The target is the bacillithiol system redox-active protein YtxJ, from Bacteroidota: MWSYTTDVDISSINSEAKPVVIIKHSNRCSISSVALNRLLESQAELDQSAHVILIDVVANRSNSLLLASHLGVDHESPQVIVLKNNEVVYVASHMGIKPSIILSYL

The starting binder is an 84-residue minibinder: QSEAELVREFREAIDAEFAHAENDPDYPPDDADPRSARLFKRGVRRALRSERKRRAMLRAFLRYRDEGETEIAFLDALIDIMAQ

Modelled complex:
Amino acid sequence: MWSYTTDVDISSINSEAKPVVIIKHSNRCSISSVALNRLLESQAELDQSAHVILIDVVANRSNSLLLASHLGVDHESPQVIVLKNNEVVYVASHMGIKPSIILSYL
Amino acid sequence: QSEAELVREFREAIDAEFAHAENDPDYPPDDADPRSARLFKRGVRRALRSERKRRAMLRAFLRYRDEGETEIAFLDALIDIMAQ
Repeated sequence: MWSYTTDVDISSINSEAKPVVIIKHSNRCSISSVALNRLLESQAELDQSAHVILIDVVANRSNSLLLASHLGVDHESPQVIVLKNNEVVYVASHMGIKPSIILSYL
Repeated sequence: QSEAELVREFREAIDAEFAHAENDPDYPPDDADPRSARLFKRGVRRALRSERKRRAMLRAFLRYRDEGETEIAFLDALIDIMAQ
């Protein structure tokens, strides 16, 4: 299981060598828990193909909003953002978070 | 148990699933988007209009209510049914 990233420096996120998968999650929301559970079932494949960053959006609201502003992706929870070559290539939110689709962008 | 009674129980269980979050004025106080529960409930209501999806959702509910399936597995099954 991924550990929450509590001190992520947004400027240090680099997806040139390997894709980055950002997971925004709230442990206060059942739908977010379903989404995280789906992603964890594919954790081995995700970790093989990407650097995964798991963000608790309740505990890290400031970083979550700064990330949204920096990437130009409206903030949602749950949300997955896929970065390749330092560009956003895919975004999914809420009930649309499907590991097979995310993997297809890696 | 009649299908109408089972549908009523199912709707009540769905409403109860999110009642704490909806009734707590501070919950989620710093959450990014409170829309997930509303989108989910809308999807359930829409799916219940389809006989096939309604029956599939009621079977998933019975596994949760009667057979010890977890809350997360139950909700996951409903999301899959909505997408069909």

The site combines a target helix, bearing Ile31, Val34 and Arg38, with loops that present Arg28, Glu76, Ser77, His94 and Met95. The binder meets it with helices 1, 2 and 4 and one loop. All structures and binding effects described here are computed, not measured. Each design is made from the current lead, initially the starting binder, and its replacements are kept only if it improves on that lead.

## Design 1: position 36

Serine 36 to tryptophan replaces a small helix 2 residue that rests against target Ile31 and hydrogen bonds to target His94 and the Ser77 backbone. With tryptophan in place, predicted binding is far weaker than for the current lead. No reliable bound structure emerges. The indole is probably too large for the space and unable to reproduce serine's hydrogen bonds.

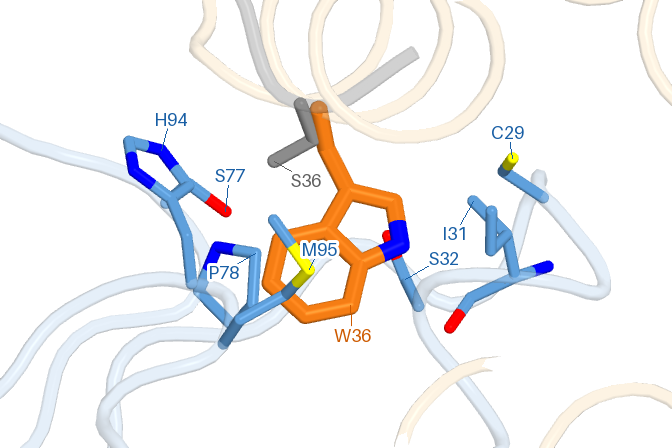
Serine 36 to tryptophan, with the old side chain gray, the new one orange, and target residues including Ile31, Ser77 and His94 blue. These views use one predicted model apiece and draw its polar contacts as dashes; the description keeps to bonds found in a majority of the models.

## Design 2: position 83

Alanine 83 to aspartate adds a charge on helix 4, where the methyl group only grazes target Lys98. Following this replacement, the binder is expected to bind more tightly, and it becomes the current lead. Asp83 forms a salt bridge with that lysine, which likely explains the gain.

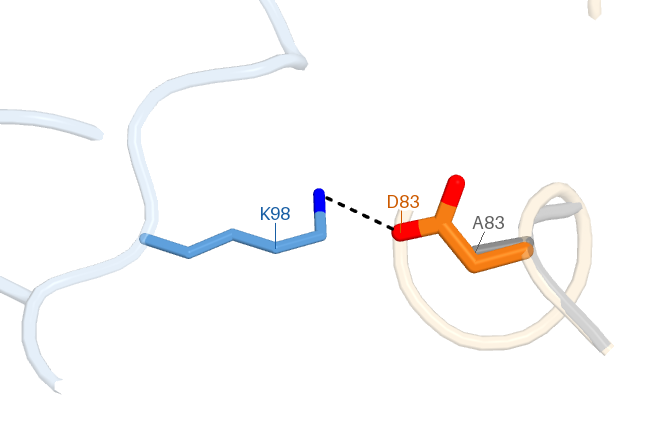
Alanine 83 to aspartate, beside target Lys98.

## Design 3: position 32

Alanine 32 to proline alters a helix 2 residue lying against target Glu76 and Ser77. The replacement leaves predicted binding about as it is and is not kept. Proline retains both contacts and adds target His75, apparently to little benefit.

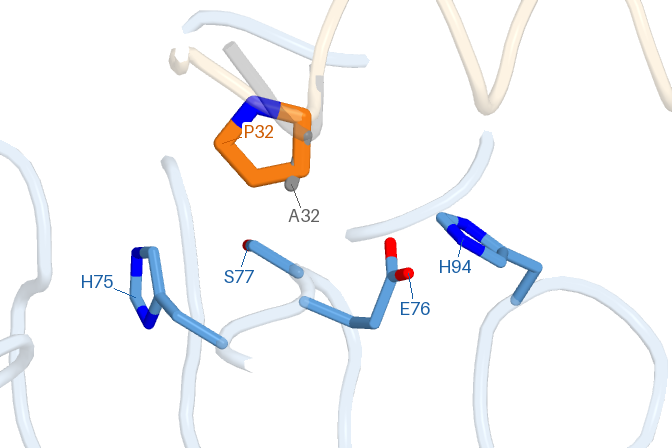
Alanine 32 to proline, with target His75, Glu76 and Ser77.

## Design 4: position 75

Leucine 75 to isoleucine reshapes a helix 4 side chain in light contact with target Ser30 and Val34. With isoleucine in place, modelled binding is about the same as for the current lead, so leucine stays. Ile75 settles against target Val34 while binder Ile72 loses that contact, and the two effects may cancel.

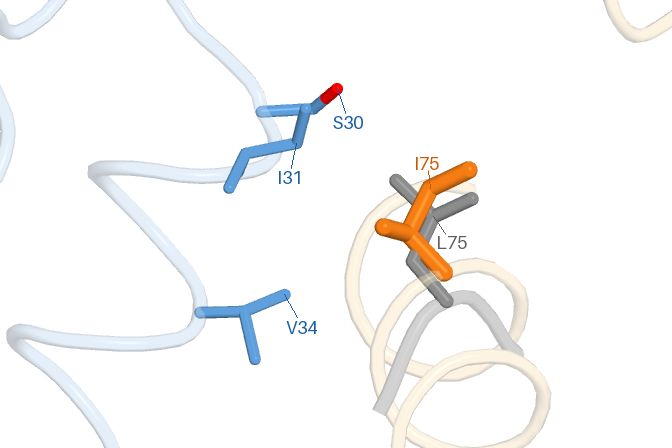
Leucine 75 to isoleucine, with target Ser30, Ile31 and Val34.

## Design 5: positions 18, 27 and 76

This design combines phenylalanine 18 to tryptophan, tyrosine 27 to methionine and aspartate 76 to glutamate. The original residues touch target Ile31, Arg28 and Val34, respectively, and Asp76 also makes a salt bridge and a backbone hydrogen bond with target Arg38. Following these replacements, the binder is predicted to bind far less tightly. It cannot be placed on the target with confidence. The larger ring or longer acid may fit poorly, but no single replacement can be blamed.

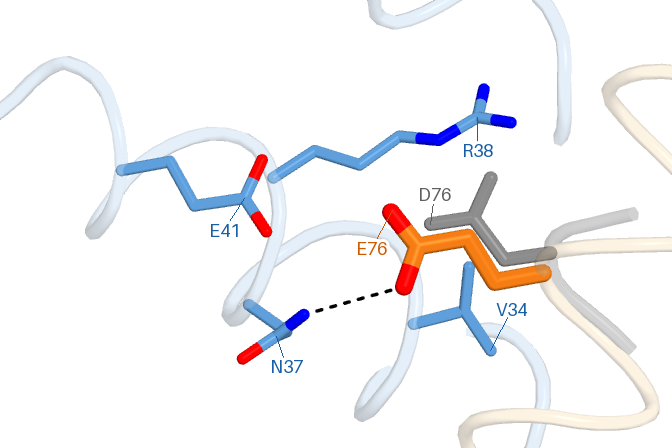
Aspartate 76 to glutamate, with target Val34, Asn37, Arg38 and Glu41.

## Design 6: positions 31, 40 and 80

Aspartate 31 to asparagine and aspartate 80 to asparagine accompany phenylalanine 40 to tyrosine. The two acids pair with target Arg61 and Arg38, respectively, and the ring lies on target Ile31 and Met95. Together the replacements weaken predicted binding. Tyr40 keeps the ring's contacts, but Asn31 only brushes target Val58, Glu76 and Ser77, and Asn80 holds target Arg38 by a hydrogen bond. Losing two salt bridges is a plausible cause, although the added hydroxyl may also contribute.

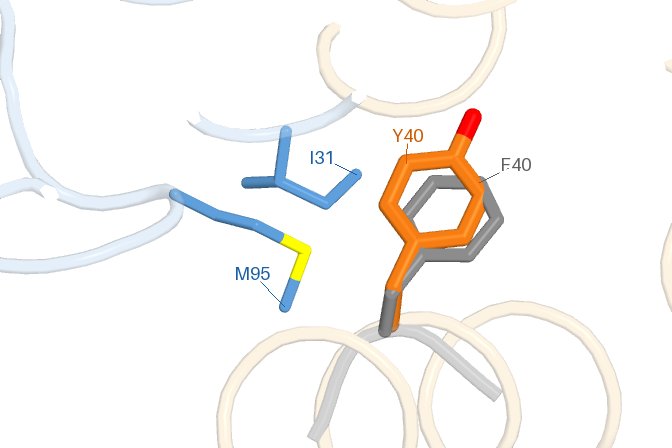
Phenylalanine 40 to tyrosine, with target Ile31 and Met95.

## Design 7: position 79

Isoleucine 79 to glycine removes a helix 4 side chain that sits against target Arg38 and Met95. With glycine in place, computed binding is far weaker than for the current lead. Gly79 scarcely reaches the arginine, and binder Asp76 loses its backbone hydrogen bond to it. Glycine probably leaves a gap in the interface and may also loosen the helix.

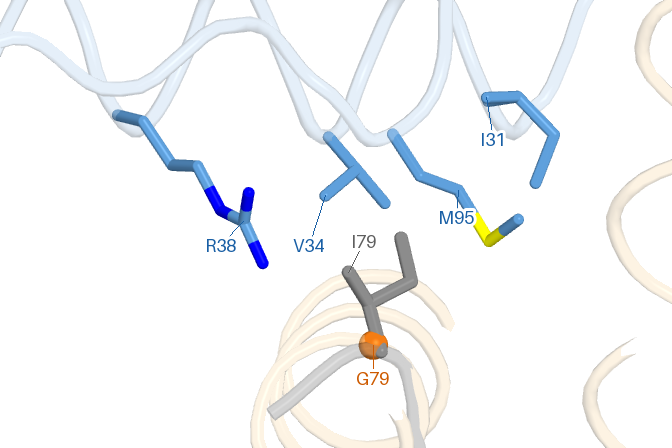
Isoleucine 79 to glycine, with target Ile31, Val34, Arg38 and Met95.

## Design 8: position 40

Phenylalanine 40 to serine puts a small polar group on helix 2, where the ring covers target Ile31 and Met95. Following this replacement, the binder is expected to bind much less tightly. No dependable complex is obtained, which suggests that covering these two nonpolar side chains helps anchor the binder.

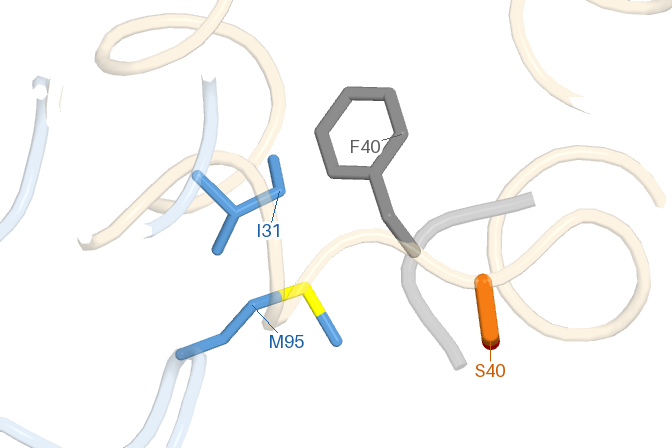
Phenylalanine 40 to serine, with the variant laid onto the earlier design's pose beside target Ile31 and Met95.

## Design 9: position 72

Isoleucine 72 to leucine moves a branch point in a helix 4 residue touching target Ser33 and Val34. The replacement leaves modelled binding essentially unchanged and is set aside. Leucine keeps both contacts and adds target Asn37, so either aliphatic shape seems to serve.

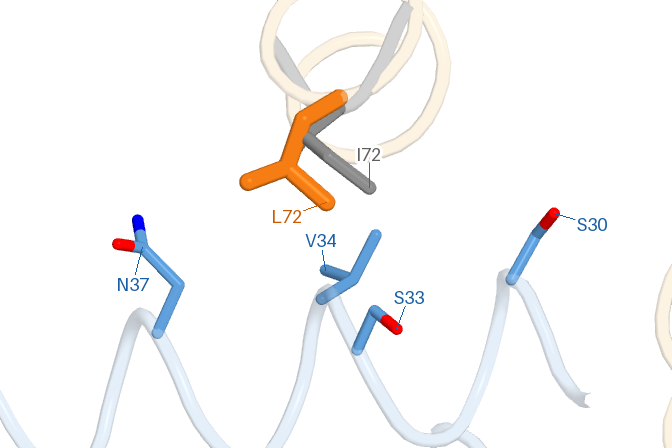
Isoleucine 72 to leucine, with target Ser33, Val34 and Asn37.

## Design 10: tyrosine at position 76

Aspartate 76 to tyrosine replaces the helix 4 acid that touches target Val34 and engages target Arg38 through a salt bridge and a backbone hydrogen bond. With tyrosine in place, predicted binding is far weaker than for the current lead. The ring contacts both residues and hydrogen bonds to target Glu41, while binder Met82 loses target Met95. The new contacts apparently cannot make up for the lost charge pair.

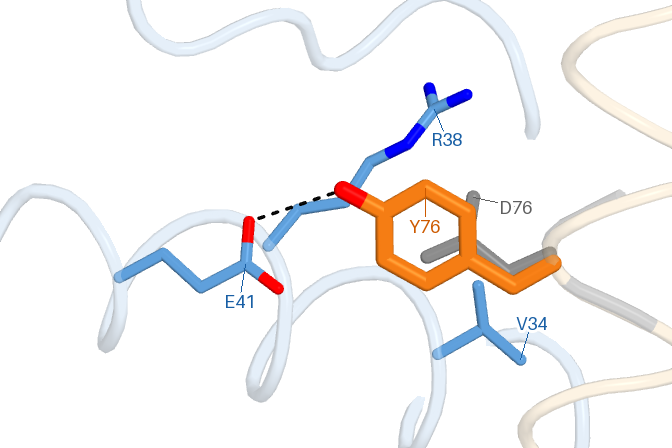
Aspartate 76 to tyrosine, with target Val34, Arg38 and Glu41.

## Design 11: proline at position 76

Aspartate 76 to proline changes the same partner of target Val34 and Arg38. Following this replacement, the binder is predicted to bind far less tightly. Proline preserves the valine contact and the backbone hydrogen bond, but not the salt bridge. This again points to the charge, though proline may also distort helix 4.

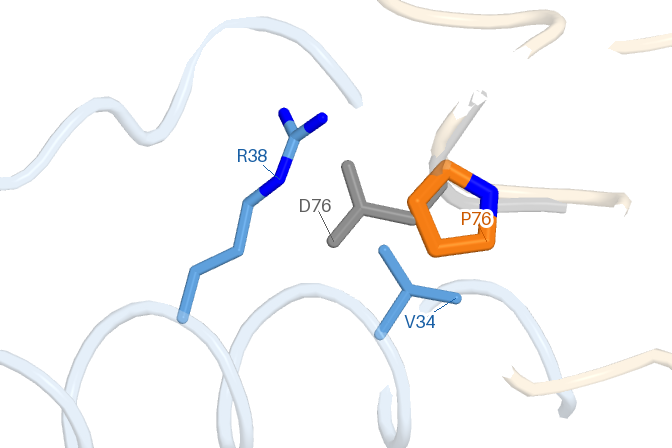
Aspartate 76 to proline, with target Val34 and Arg38.

## Design 12: position 35

Arginine 35 to asparagine shortens a helix 2 residue that lies along target Glu76 and forms a salt bridge with it. The replacement weakens computed binding. Asn35 only skims target His94, binder Ala32 loses target Glu76 and Ser77, and binder Asp33 loses its hydrogen bond to target Ser26. The long, positive side chain probably holds this end of the helix against the target loops.

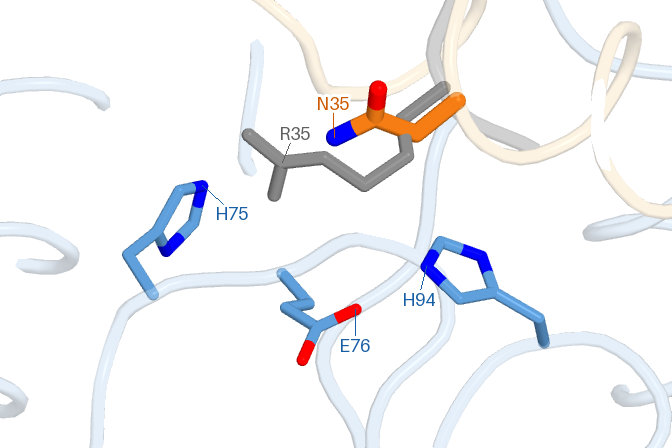
Arginine 35 to asparagine, with target His75, Glu76 and His94.

## Design 13: positions 17, 27 and 39

The replacements are glutamate 17 to aspartate, tyrosine 27 to glutamine and leucine 39 to alanine. Glu17 hydrogen bonds to target Ser30, while Tyr27 and Leu39 lean on target Arg28 and His94, respectively. With all three replacements in place, predicted binding is far weaker than for the current lead. Asp17 and Ala39 make only faint contacts, Gln27 makes no lasting one, and binder Asp76 sits near the like charge of target Glu41. The smaller side chains may fall short of their partners, but their effects cannot be separated.

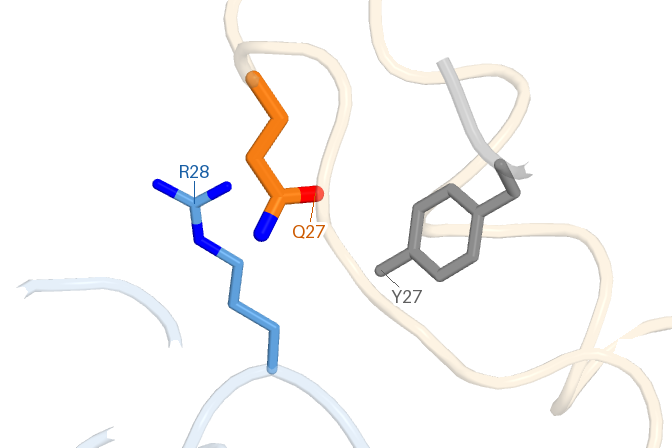
Tyrosine 27 to glutamine, with the old binder laid onto the new pose beside target Arg28.

## Design 14: position 21

Alanine 21 to valine enlarges a helix 1 residue that has no consistent contact with the target. The replacement strengthens predicted binding and joins Asp83 in the current lead. Val21 lightly touches target Arg28 and Cys29, and binder Pro28 gains a backbone hydrogen bond to that arginine. Valine may fill space at the rim and settle the adjoining loop, although such light contacts explain the gain only in part.

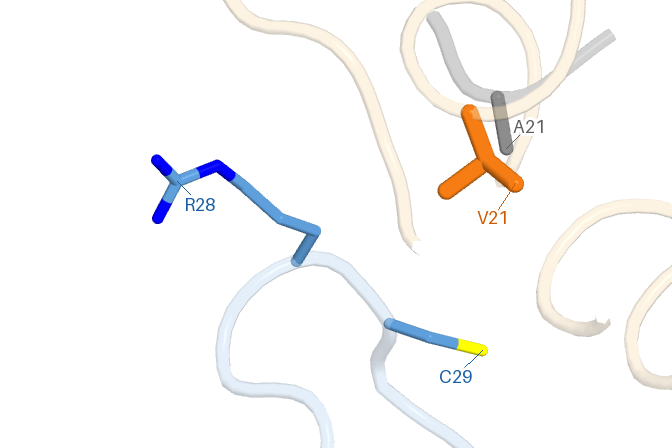
Alanine 21 to valine, with target Arg28 and Cys29.

## Design 15: tyrosine at position 36

Serine 36 to tyrosine replaces a residue that, in the current lead, touches and hydrogen bonds to target His94. Following this replacement, the binder is expected to bind less tightly. Tyrosine contacts target Ile31, Pro78 and His94 but lacks the hydrogen bond, and several contacts elsewhere are gained or lost. As with tryptophan, a bulky ring seems a poor substitute for the compact serine.

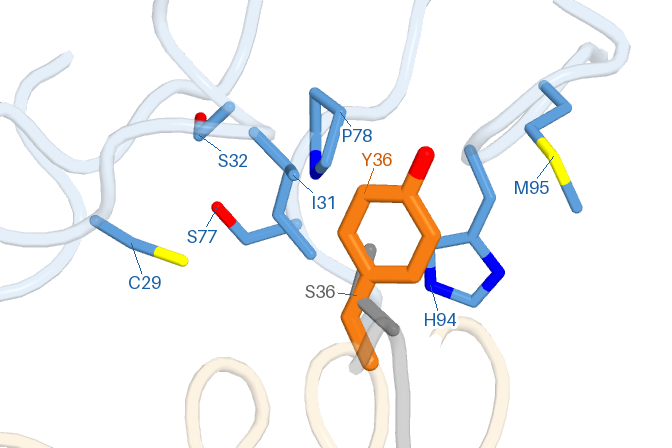
Serine 36 to tyrosine, with target residues including Ile31, Pro78 and His94.

## Design 16: positions 32, 34 and 82

This design combines alanine 32 to proline, proline 34 to alanine and methionine 82 to isoleucine. Ala32 lies against target Glu76 and Ser77, Pro34 has no regular target partner, and Met82 rests on target Met95. Together the replacements strengthen modelled binding, and all three are kept. Pro32 retains alanine's contacts, Ala34 still has none, and Ile82 only grazes target Met95. Elsewhere, binder Asp24 and Asp31 gain salt bridges to target Arg28 and binder Phe18 reaches target Cys29, while binder Pro28 and Asp30 lose contacts.

Moving the proline toward the start of helix 2 may reposition the preceding loop. However, Pro32 alone makes little difference in design 3, and the other two replacements are not tried separately, so the credit belongs to the set.

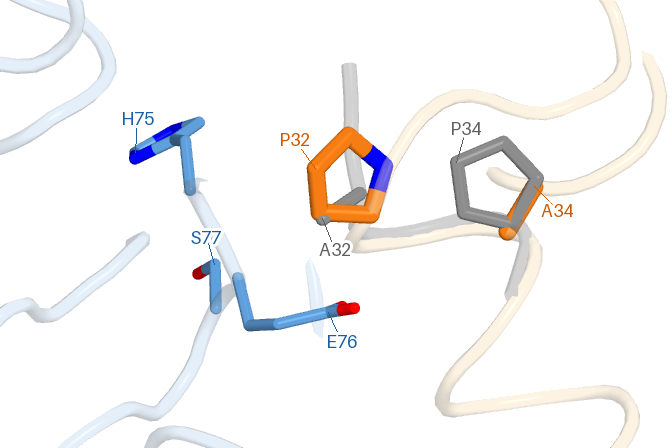
Alanine 32 to proline and proline 34 to alanine, with target His75, Glu76 and Ser77.

## What the target wants

The best design overall is design 16: QSEAELVREFREAIDAEFAHVENDPDYPPDDPDARSARLFKRGVRRALRSERKRRAMLRAFLRYRDEGETEIAFLDALIDIIDQ

It differs from the starting binder by Val21, Pro32, Ala34, Ile82 and Asp83, and is predicted to bind far more strongly, through a confidently modelled interface.

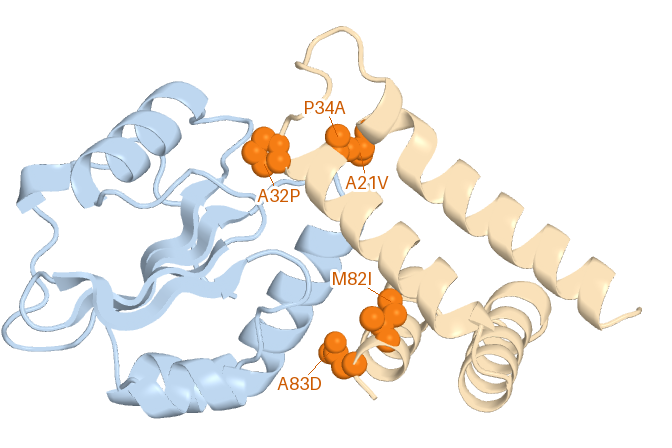
The final complex, with the target pale blue, the binder pale orange and side chains that differ from the start as orange spheres.

The predictions favor a nonpolar center, with large hydrophobic side chains at binder positions 40 and 79 covering target Ile31, Val34 and Met95. Beside it, binder position 36 is best left small and able to hydrogen bond to target His94. Binder positions 72 and 75 accept either leucine or isoleucine, and valine at 21 is preferred to alanine.

Around this center, the predictions favor complementary charges: binder Asp76 and probably Asp80 for target Arg38, Asp83 for target Lys98, and Arg35 for target Glu76. The best design also surrounds target Arg28 with binder Asp24, Asp31 and Asp33. The predictions argue against aromatic bulk at binder position 36, stripping the side chains at 40 or 79, and giving up salt bridges, even in exchange for extra contacts.